Side-chain changes in a minibinder against the RNA-binding protein KhpA

The target was KhpA, a bacterial RNA-binding protein. Its modelled binding site was largely helical, with hydrophobic side chains bordered by charged and polar ones.

Target sequence: MKDTLLYILTHIVDHPEAIEIVEQTDNERIIYLLTVAQEDMGKVIGKQGRIIRALRDLVKLMAAKEHTYVDIVLKEDEPIAQPTS

Starting sequence of the 92-residue minibinder: SSPLLDALYAEAKAVIKEFIADMQAAQKKKASLKGVLKIAQKTAKKLKKLVKIVDKDLADEGDDDMAVTIYKYHDIAKLLAKYLKKKIKAAK

A model of the two together, with the target as the first chain:
């Protein structure tokens, strides 16, 4: 699952070397903490979140032969106020 | 949901399951960018047929969760094909 998600992502971003996927397993729940380069964030999210929502569906299909909870959390929840000018 | 939308949804799920299997196989054999592009284009083409039926015959159901799922699958397949074309062009 993780390897397949990474493979798809490397083909849609400009900076595949910056991709990090941390798998957290918690009581039969799998959470992928996804990090991408800042300039790739818009591509991964897509308009109205359609791309990240599609990626979540793909992961759920790969995990859900059965009722396995899976989620992707995009790791840009922290406000980083780093003015460059 | 209507029986037609149910059938389109089932077909879209079959198409995306095939896409996942094709991508996993491509990864294992280290397929070329052109090989991965063919997978994305095939998937996008199949899903476009379903989207056209939703738009034509099920226009008032376009906000249904099943219809939205078909749209989302089509969008990511198109995006993948678009960026692979760019990467192949830049690699010349």
């Amino acid at each position: 699952m993780k390897d397949t998600l990474l493979y798809i992502l490397t083909h849609i971003v400009d900076h595949p070397e910056a991709i990090e996927i941390v798998e957290q397993t918690d009581n039969e729940r799998i959470i992928y903490l996804l990090t991408v380069a800042q300039e790739d964030m818009g591509k991964v999210i897509g308009k109205q979140g359609r791309i990240i929502r599609a990626l979540r569906d793909l992961v759920k299909l790969m995990a859900a032969k059965e009722h396995t909870y899976v989620d992707i959390v995009l790791k840009e929840d922290e406000p980083i106020a780093q003015p460059t000018s | 949901s209507s029986p037609l939308l149910d059938a389109l949804y089932a077909e879209a799920k079959a198409v995306i399951k095939e896409f996942i299997a094709d991508m996993q196989a491509a990864q294992k054999k280290k397929a070329s960018l052109k090989g991965v592009l063919k997978i994305a284009q095939k998937t996008a083409k199949k899903l476009k047929k379903l989207v056209k039926i939703v738009d034509k015959d099920l226009a008032d159901e376009g906000d249904d969760d099943m219809a939205v799922t078909i749209y989302k699958y089509h969008d990511i397949a198109k995006l993948l094909a678009k960026y692979l074309k760019k990467k192949i062009k830049a690699a010349k």

All structures and binding effects described here were computed, and none was measured experimentally. Each candidate was built from and compared with the parent, the best design up to that point. Residues of KhpA are marked as the target's, and all others belong to the binder.

The first candidate carried A26->W in helix 1, where alanine lay against target Y7. Relative to the parent, the change made the predicted interaction far weaker. No reliable bound arrangement emerged, possibly because the large indole ring did not fit where a methyl group had been.

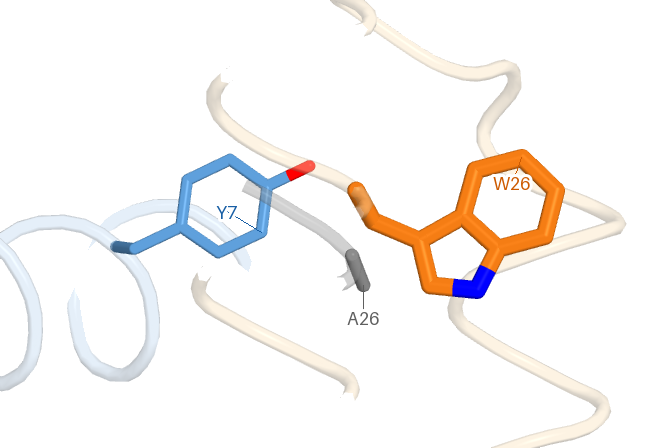
A26->W beside target Y7, with the old side chain in gray, the new one in orange and the target in blue. Each close-up shows one of several predicted models, with close polar atoms joined by dashes; the text follows the consensus of the predictions, so the two can differ.

The next candidate combined M23->I in helix 1 with D75->W in helix 3. M23 had touched target Y7 and I8, and D75 had formed a salt bridge with target R50. This form was predicted to grip the target less tightly. I23 reached only target Y7, and W75 rested on target R50 without balancing its charge. Either the shorter reach or the lost charge pair could have been responsible.

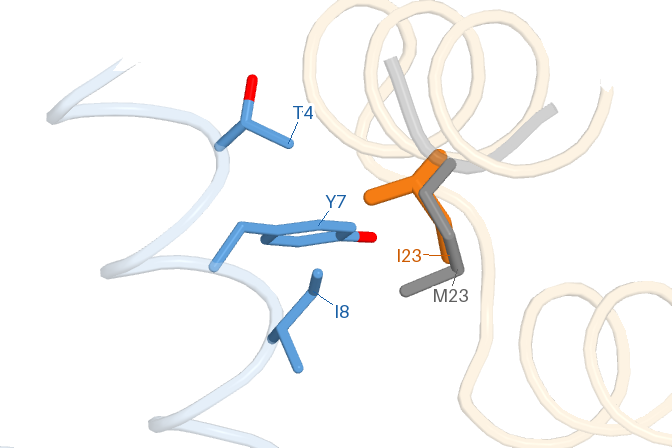
M23->I with target T4, Y7 and I8.

Q27->M in helix 1 was paired with V36->H in helix 2. Q27 had hydrogen-bonded to the backbone of target D3 and touched target Y7, while V36 had met target H11. The variant was a worse predicted binder than the parent. M27 kept its neighbours but lost the hydrogen bond, and H36 bonded to target Y7 instead of contacting target H11. The new bond apparently did not offset the losses.

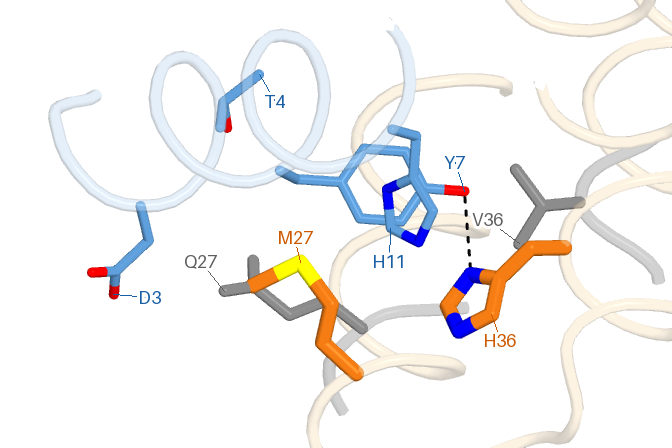
Q27->M and V36->H with target D3, T4, Y7 and H11.

K72->S replaced a helix 3 lysine that touched target R53 and A54 and formed a salt bridge with target D57. The change strengthened predicted binding, and this candidate became the parent. S72 sat against target R50 and R53. Elsewhere, salt bridges formed from K13 to target D57 and from D65 to target R53, and F19 met target L58, although V36 left target H11. Removing a long, positive side chain from beside target R53 probably eased both repulsion and crowding.

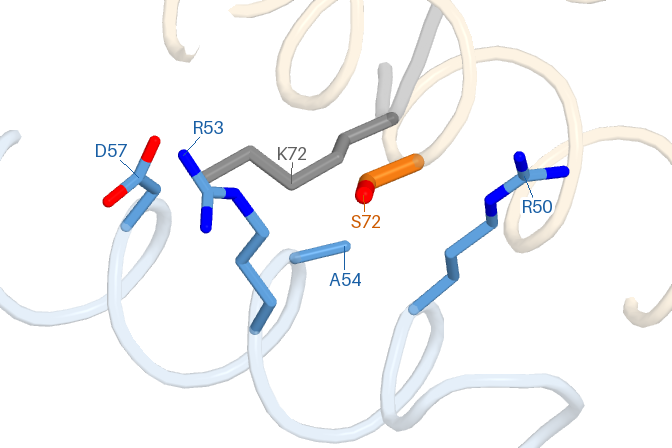
K72->S with target R50, R53, A54 and D57.

S72->Q then lengthened the side chain lying against target R50 and R53. The modelled interaction was weaker than the parent's. Glutamine touched the same arginines, but the K13 and D65 salt bridges disappeared, as did the contact of V68 with target R53. Because glutamine is neutral, this suggested that size mattered here apart from charge.

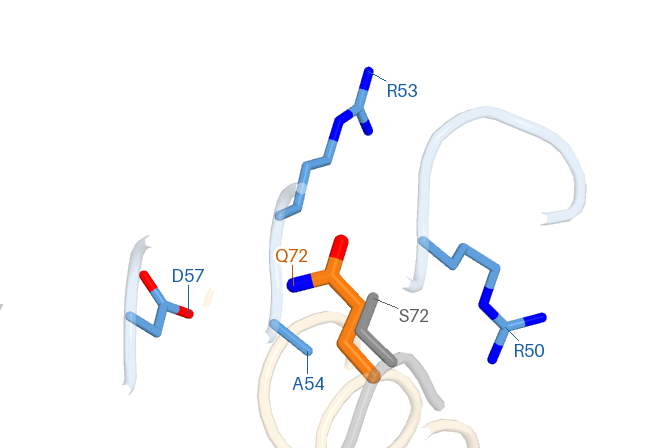
S72->Q with target R50, R53, A54 and D57.

T69->S altered a helix 3 residue that only grazed target R53 and D57. The serine form was predicted to hold the target about as tightly and was not kept. S69 hydrogen-bonded to target R53, while K13 lost its salt bridge to target D57. These effects may have cancelled, or both may have been small.

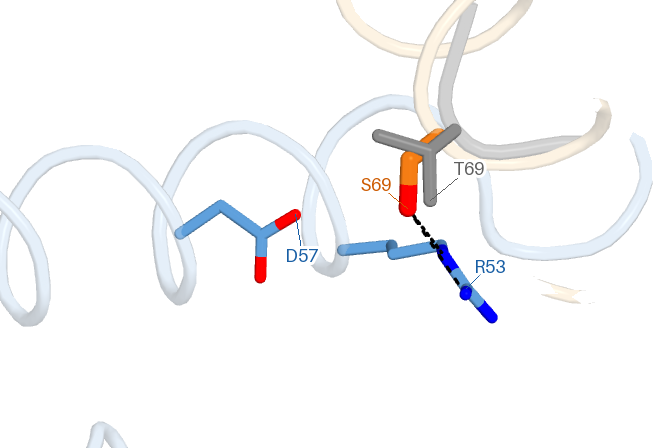
T69->S with target R53 and D57.

D65->E extended a helix 3 aspartate that held target R53 through a salt bridge and a backbone hydrogen bond. The variant was modelled to be about as good a binder as the parent, which was retained. Glutamate made the same interactions, suggesting that either length of acidic side chain served.

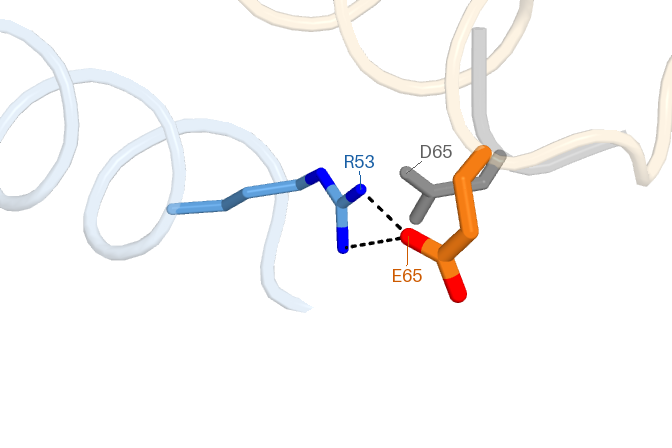
D65->E with target R53.

Y71->H and Y73->P were made together in helix 3. Y71 had leaned on target R50, and Y73 had touched and hydrogen-bonded to target D57. The pair greatly weakened predicted binding, and the complex could not be modelled with confidence. Proline lacks the backbone amide hydrogen that a helix needs and may have distorted this one, but its effect was not separated from that of histidine.

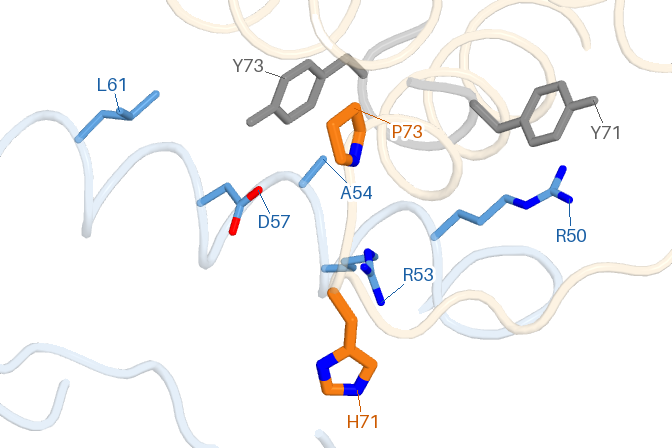
Y71->H and Y73->P laid onto the parent's pose, with target R50, R53, A54, D57 and L61.

Another candidate joined L33->N in helix 2 with T69->E. Both old residues were peripheral, L33 brushing target H11 and T69 brushing target R53 and D57. Relative to the parent, the changes made the computed interaction weaker. N33 stayed peripheral, whereas E69 pressed against target D57, and I16 and F19 lost contact with target L58. Repulsion between the neighbouring carboxylates was a plausible contributor.

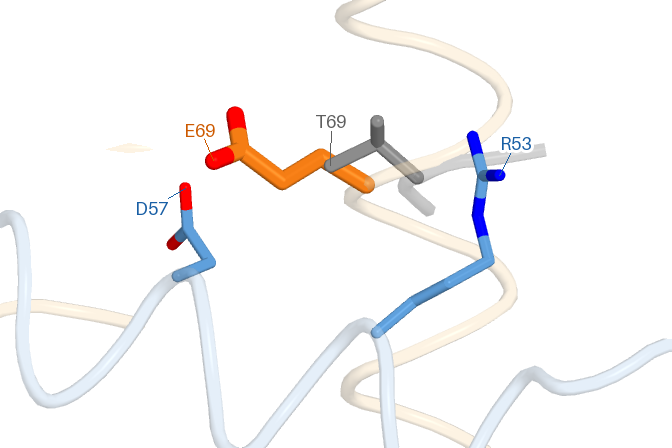
T69->E with target R53 and D57.

Q24->L in helix 1 accompanied S72->W. Q24 had rested on target T4, and S72 on target R50 and R53. This form was expected to grip the target far less tightly. L24 hardly reached target T4, and although W72 added contact with target A54, helix 1 lost interactions through K13, F19 and I20. The bulky ring may have shifted the binder, though L24 could have shared the blame.

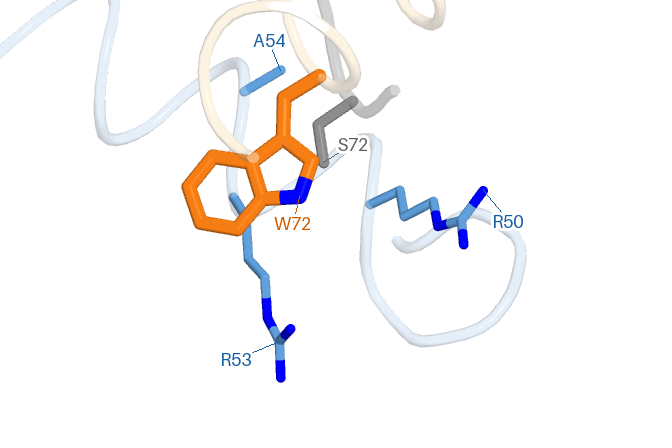
S72->W with target R50, R53 and A54.

F19->Y added a hydroxyl to a helix 1 ring that lay on target L58. The variant was a far worse predicted binder than the parent. Y19 touched target I8 instead. This modest shift did not explain so large an effect, but burying a polar group among hydrophobic side chains may have been costly.

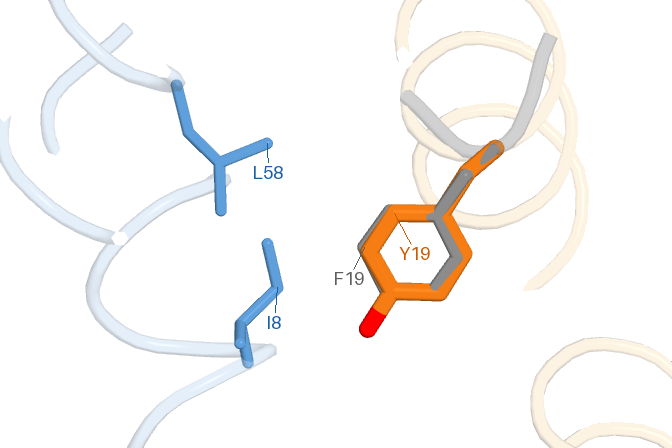
F19->Y with target I8 and L58.

L84->Y replaced a helix 3 leucine in contact with target H11. The change weakened computed binding. Tyrosine kept that contact and added a hydrogen bond to the histidine, while the distant K13 salt bridge was lost. The contacts gave no clear explanation, since T69->S had lost the same bridge without penalty.

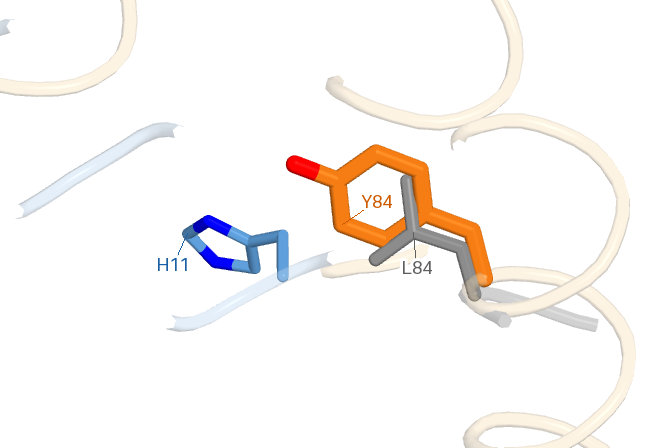
L84->Y with target H11.

Q24->L was also tried with S72->R, again replacing the glutamine on target T4 and the serine on target R50 and R53. The predicted interaction was weaker than the parent's. L24 again made little contact. Like the original lysine, R72 paired with target D57 in place of K13 and brought positive charge near target R53. This fitted a preference for a small, neutral residue at position 72, although the effect of Q24->L was not isolated.

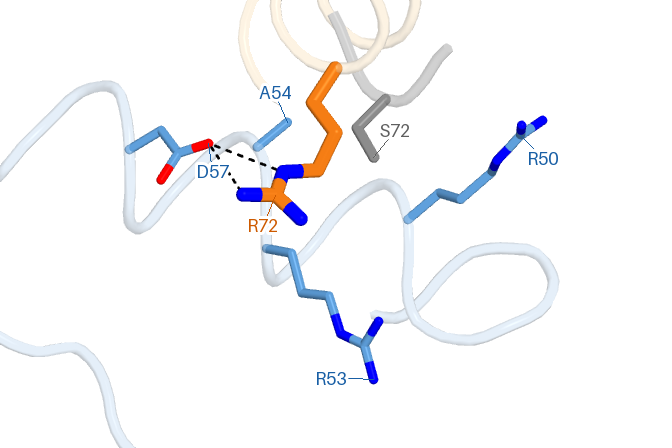
S72->R with target R50, R53, A54 and D57.

Y73->N and D75->I changed the tyrosine hydrogen-bonded to target D57 and the aspartate paired with target R50. The resulting binder was modelled to hold the target much less tightly. N73 and I75 only skimmed target A54 and I51, respectively, and helix 1 contacts also shifted. Losing both packing and polar partners along helix 3 probably accounted for the decline, in unknown shares.

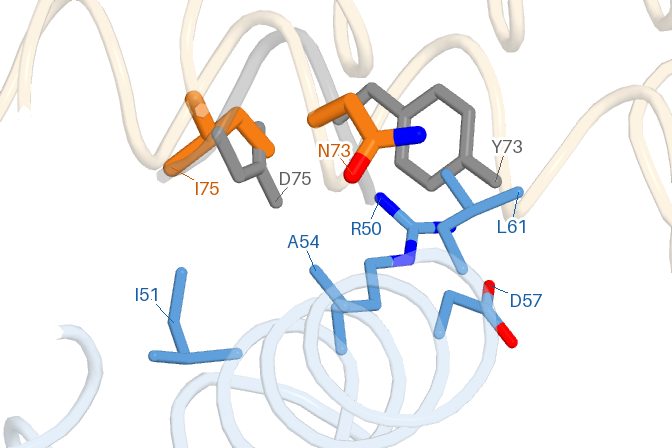
Y73->N and D75->I with target R50, I51, A54, D57 and L61.

K87->H replaced a lysine near the end of helix 3 that hydrogen-bonded to the backbone of target T10. The variant was predicted to bind about as well as the parent and was not carried forward. H87 made no consistent contact with the target, suggesting that the lysine's bond contributed little.

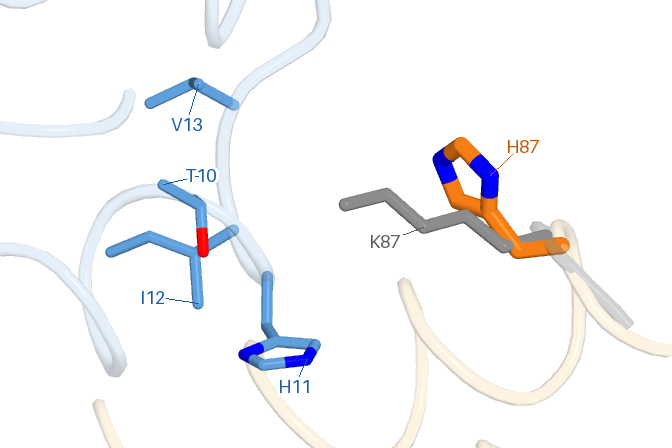
K87->H with target T10, H11, I12 and V13.

I76->L and Y83->Q were combined in helix 3. I76 had nestled against target I51, A54 and L55, while Y83 had touched target I12, V13 and K43 and hydrogen-bonded to that lysine. The changes strengthened predicted binding, and both passed into the new parent. L76 kept the isoleucine's contacts and also reached target L58. Q83 stayed against target I12 and hydrogen-bonded to its backbone and to target D14, and V36 returned to target H11. Better hydrophobic fit, better polar pairing or both may have produced the gain.

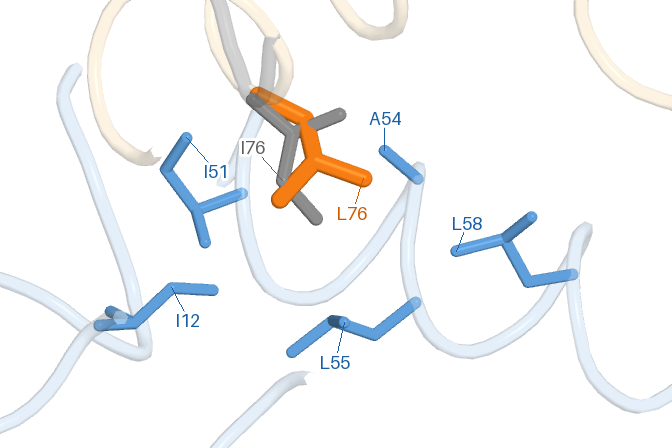
I76->L with target I12, I51, A54, L55 and L58.

L33->M exchanged the helix 2 leucine at the fringe of target H11. Relative to the parent, the computed interaction was neither clearly stronger nor weaker, and leucine was retained. M33 had no lasting contact with the target, consistent with a position outside the main interface.

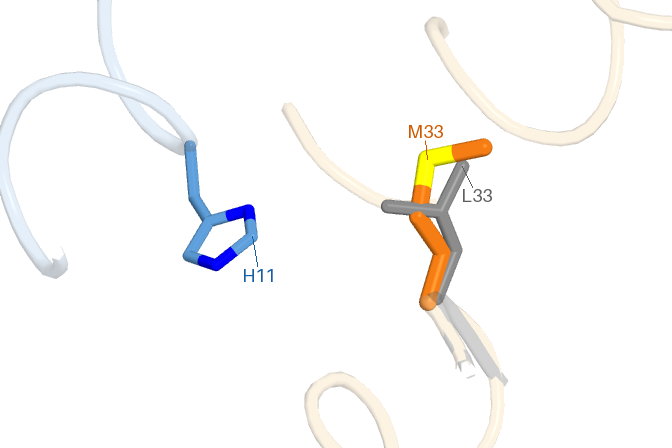
L33->M with target H11.

F19->W and V36->M enlarged the residues lying, respectively, on target I8 and L58 and on target H11. This form was predicted to grip the target less tightly. W19 kept target L58 but lost target I8, while M36 added target Y7 and Q24 left target T4. A close-fitting space at position 19 would agree with the tyrosine result, but M36 could also have contributed.

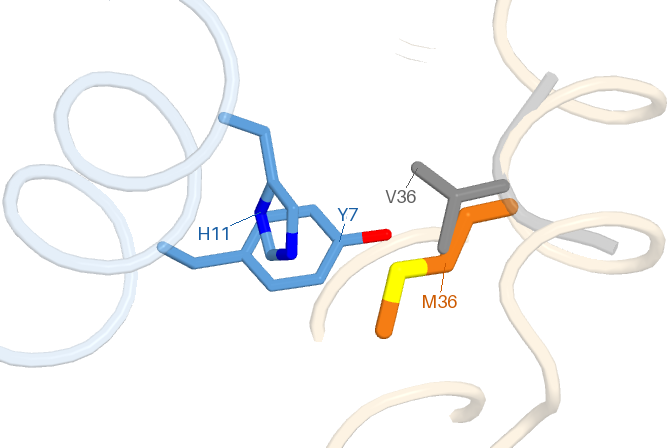
V36->M with target Y7 and H11.

The best design overall carried K72->S, I76->L and Y83->Q. It was predicted to bind far better than the starting design, and its interface was modelled with confidence.

Final sequence: SSPLLDALYAEAKAVIKEFIADMQAAQKKKASLKGVLKIAQKTAKKLKKLVKIVDKDLADEGDDDMAVTIYSYHDLAKLLAKQLKKKIKAAK

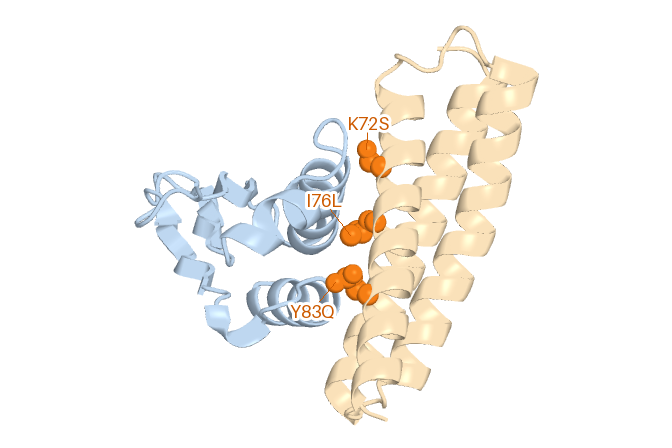
The whole final complex, with the target in pale blue, the binder in pale orange and the side chains that differ from the start as orange spheres.

Taken together, the predictions favored a hydrophobic centre in which I16, F19, I20 and L76 surrounded target L58, with M23 on target Y7 and I8, and V36, L80 and L84 on target H11. Along the charged edge, they favored a small, neutral serine at 72, acidic residues at 65 and 75 facing target R53 and R50, and tyrosines at 71 and 73 against target R50 and D57. Leucine at 76 was favored jointly with a glutamine at 83 that could hydrogen-bond to target I12 and D14. The preferences at 23, 36, 71, 73 and 75 likewise rested on paired changes, while positions 33, 69 and 87 tolerated mild substitutions.

The predictions argued against long or positive side chains at 72, tryptophan at 26, and tyrosine at 19 or 84. Less directly, they also argued against an acid at 69 beside target D57 and a proline within helix 3.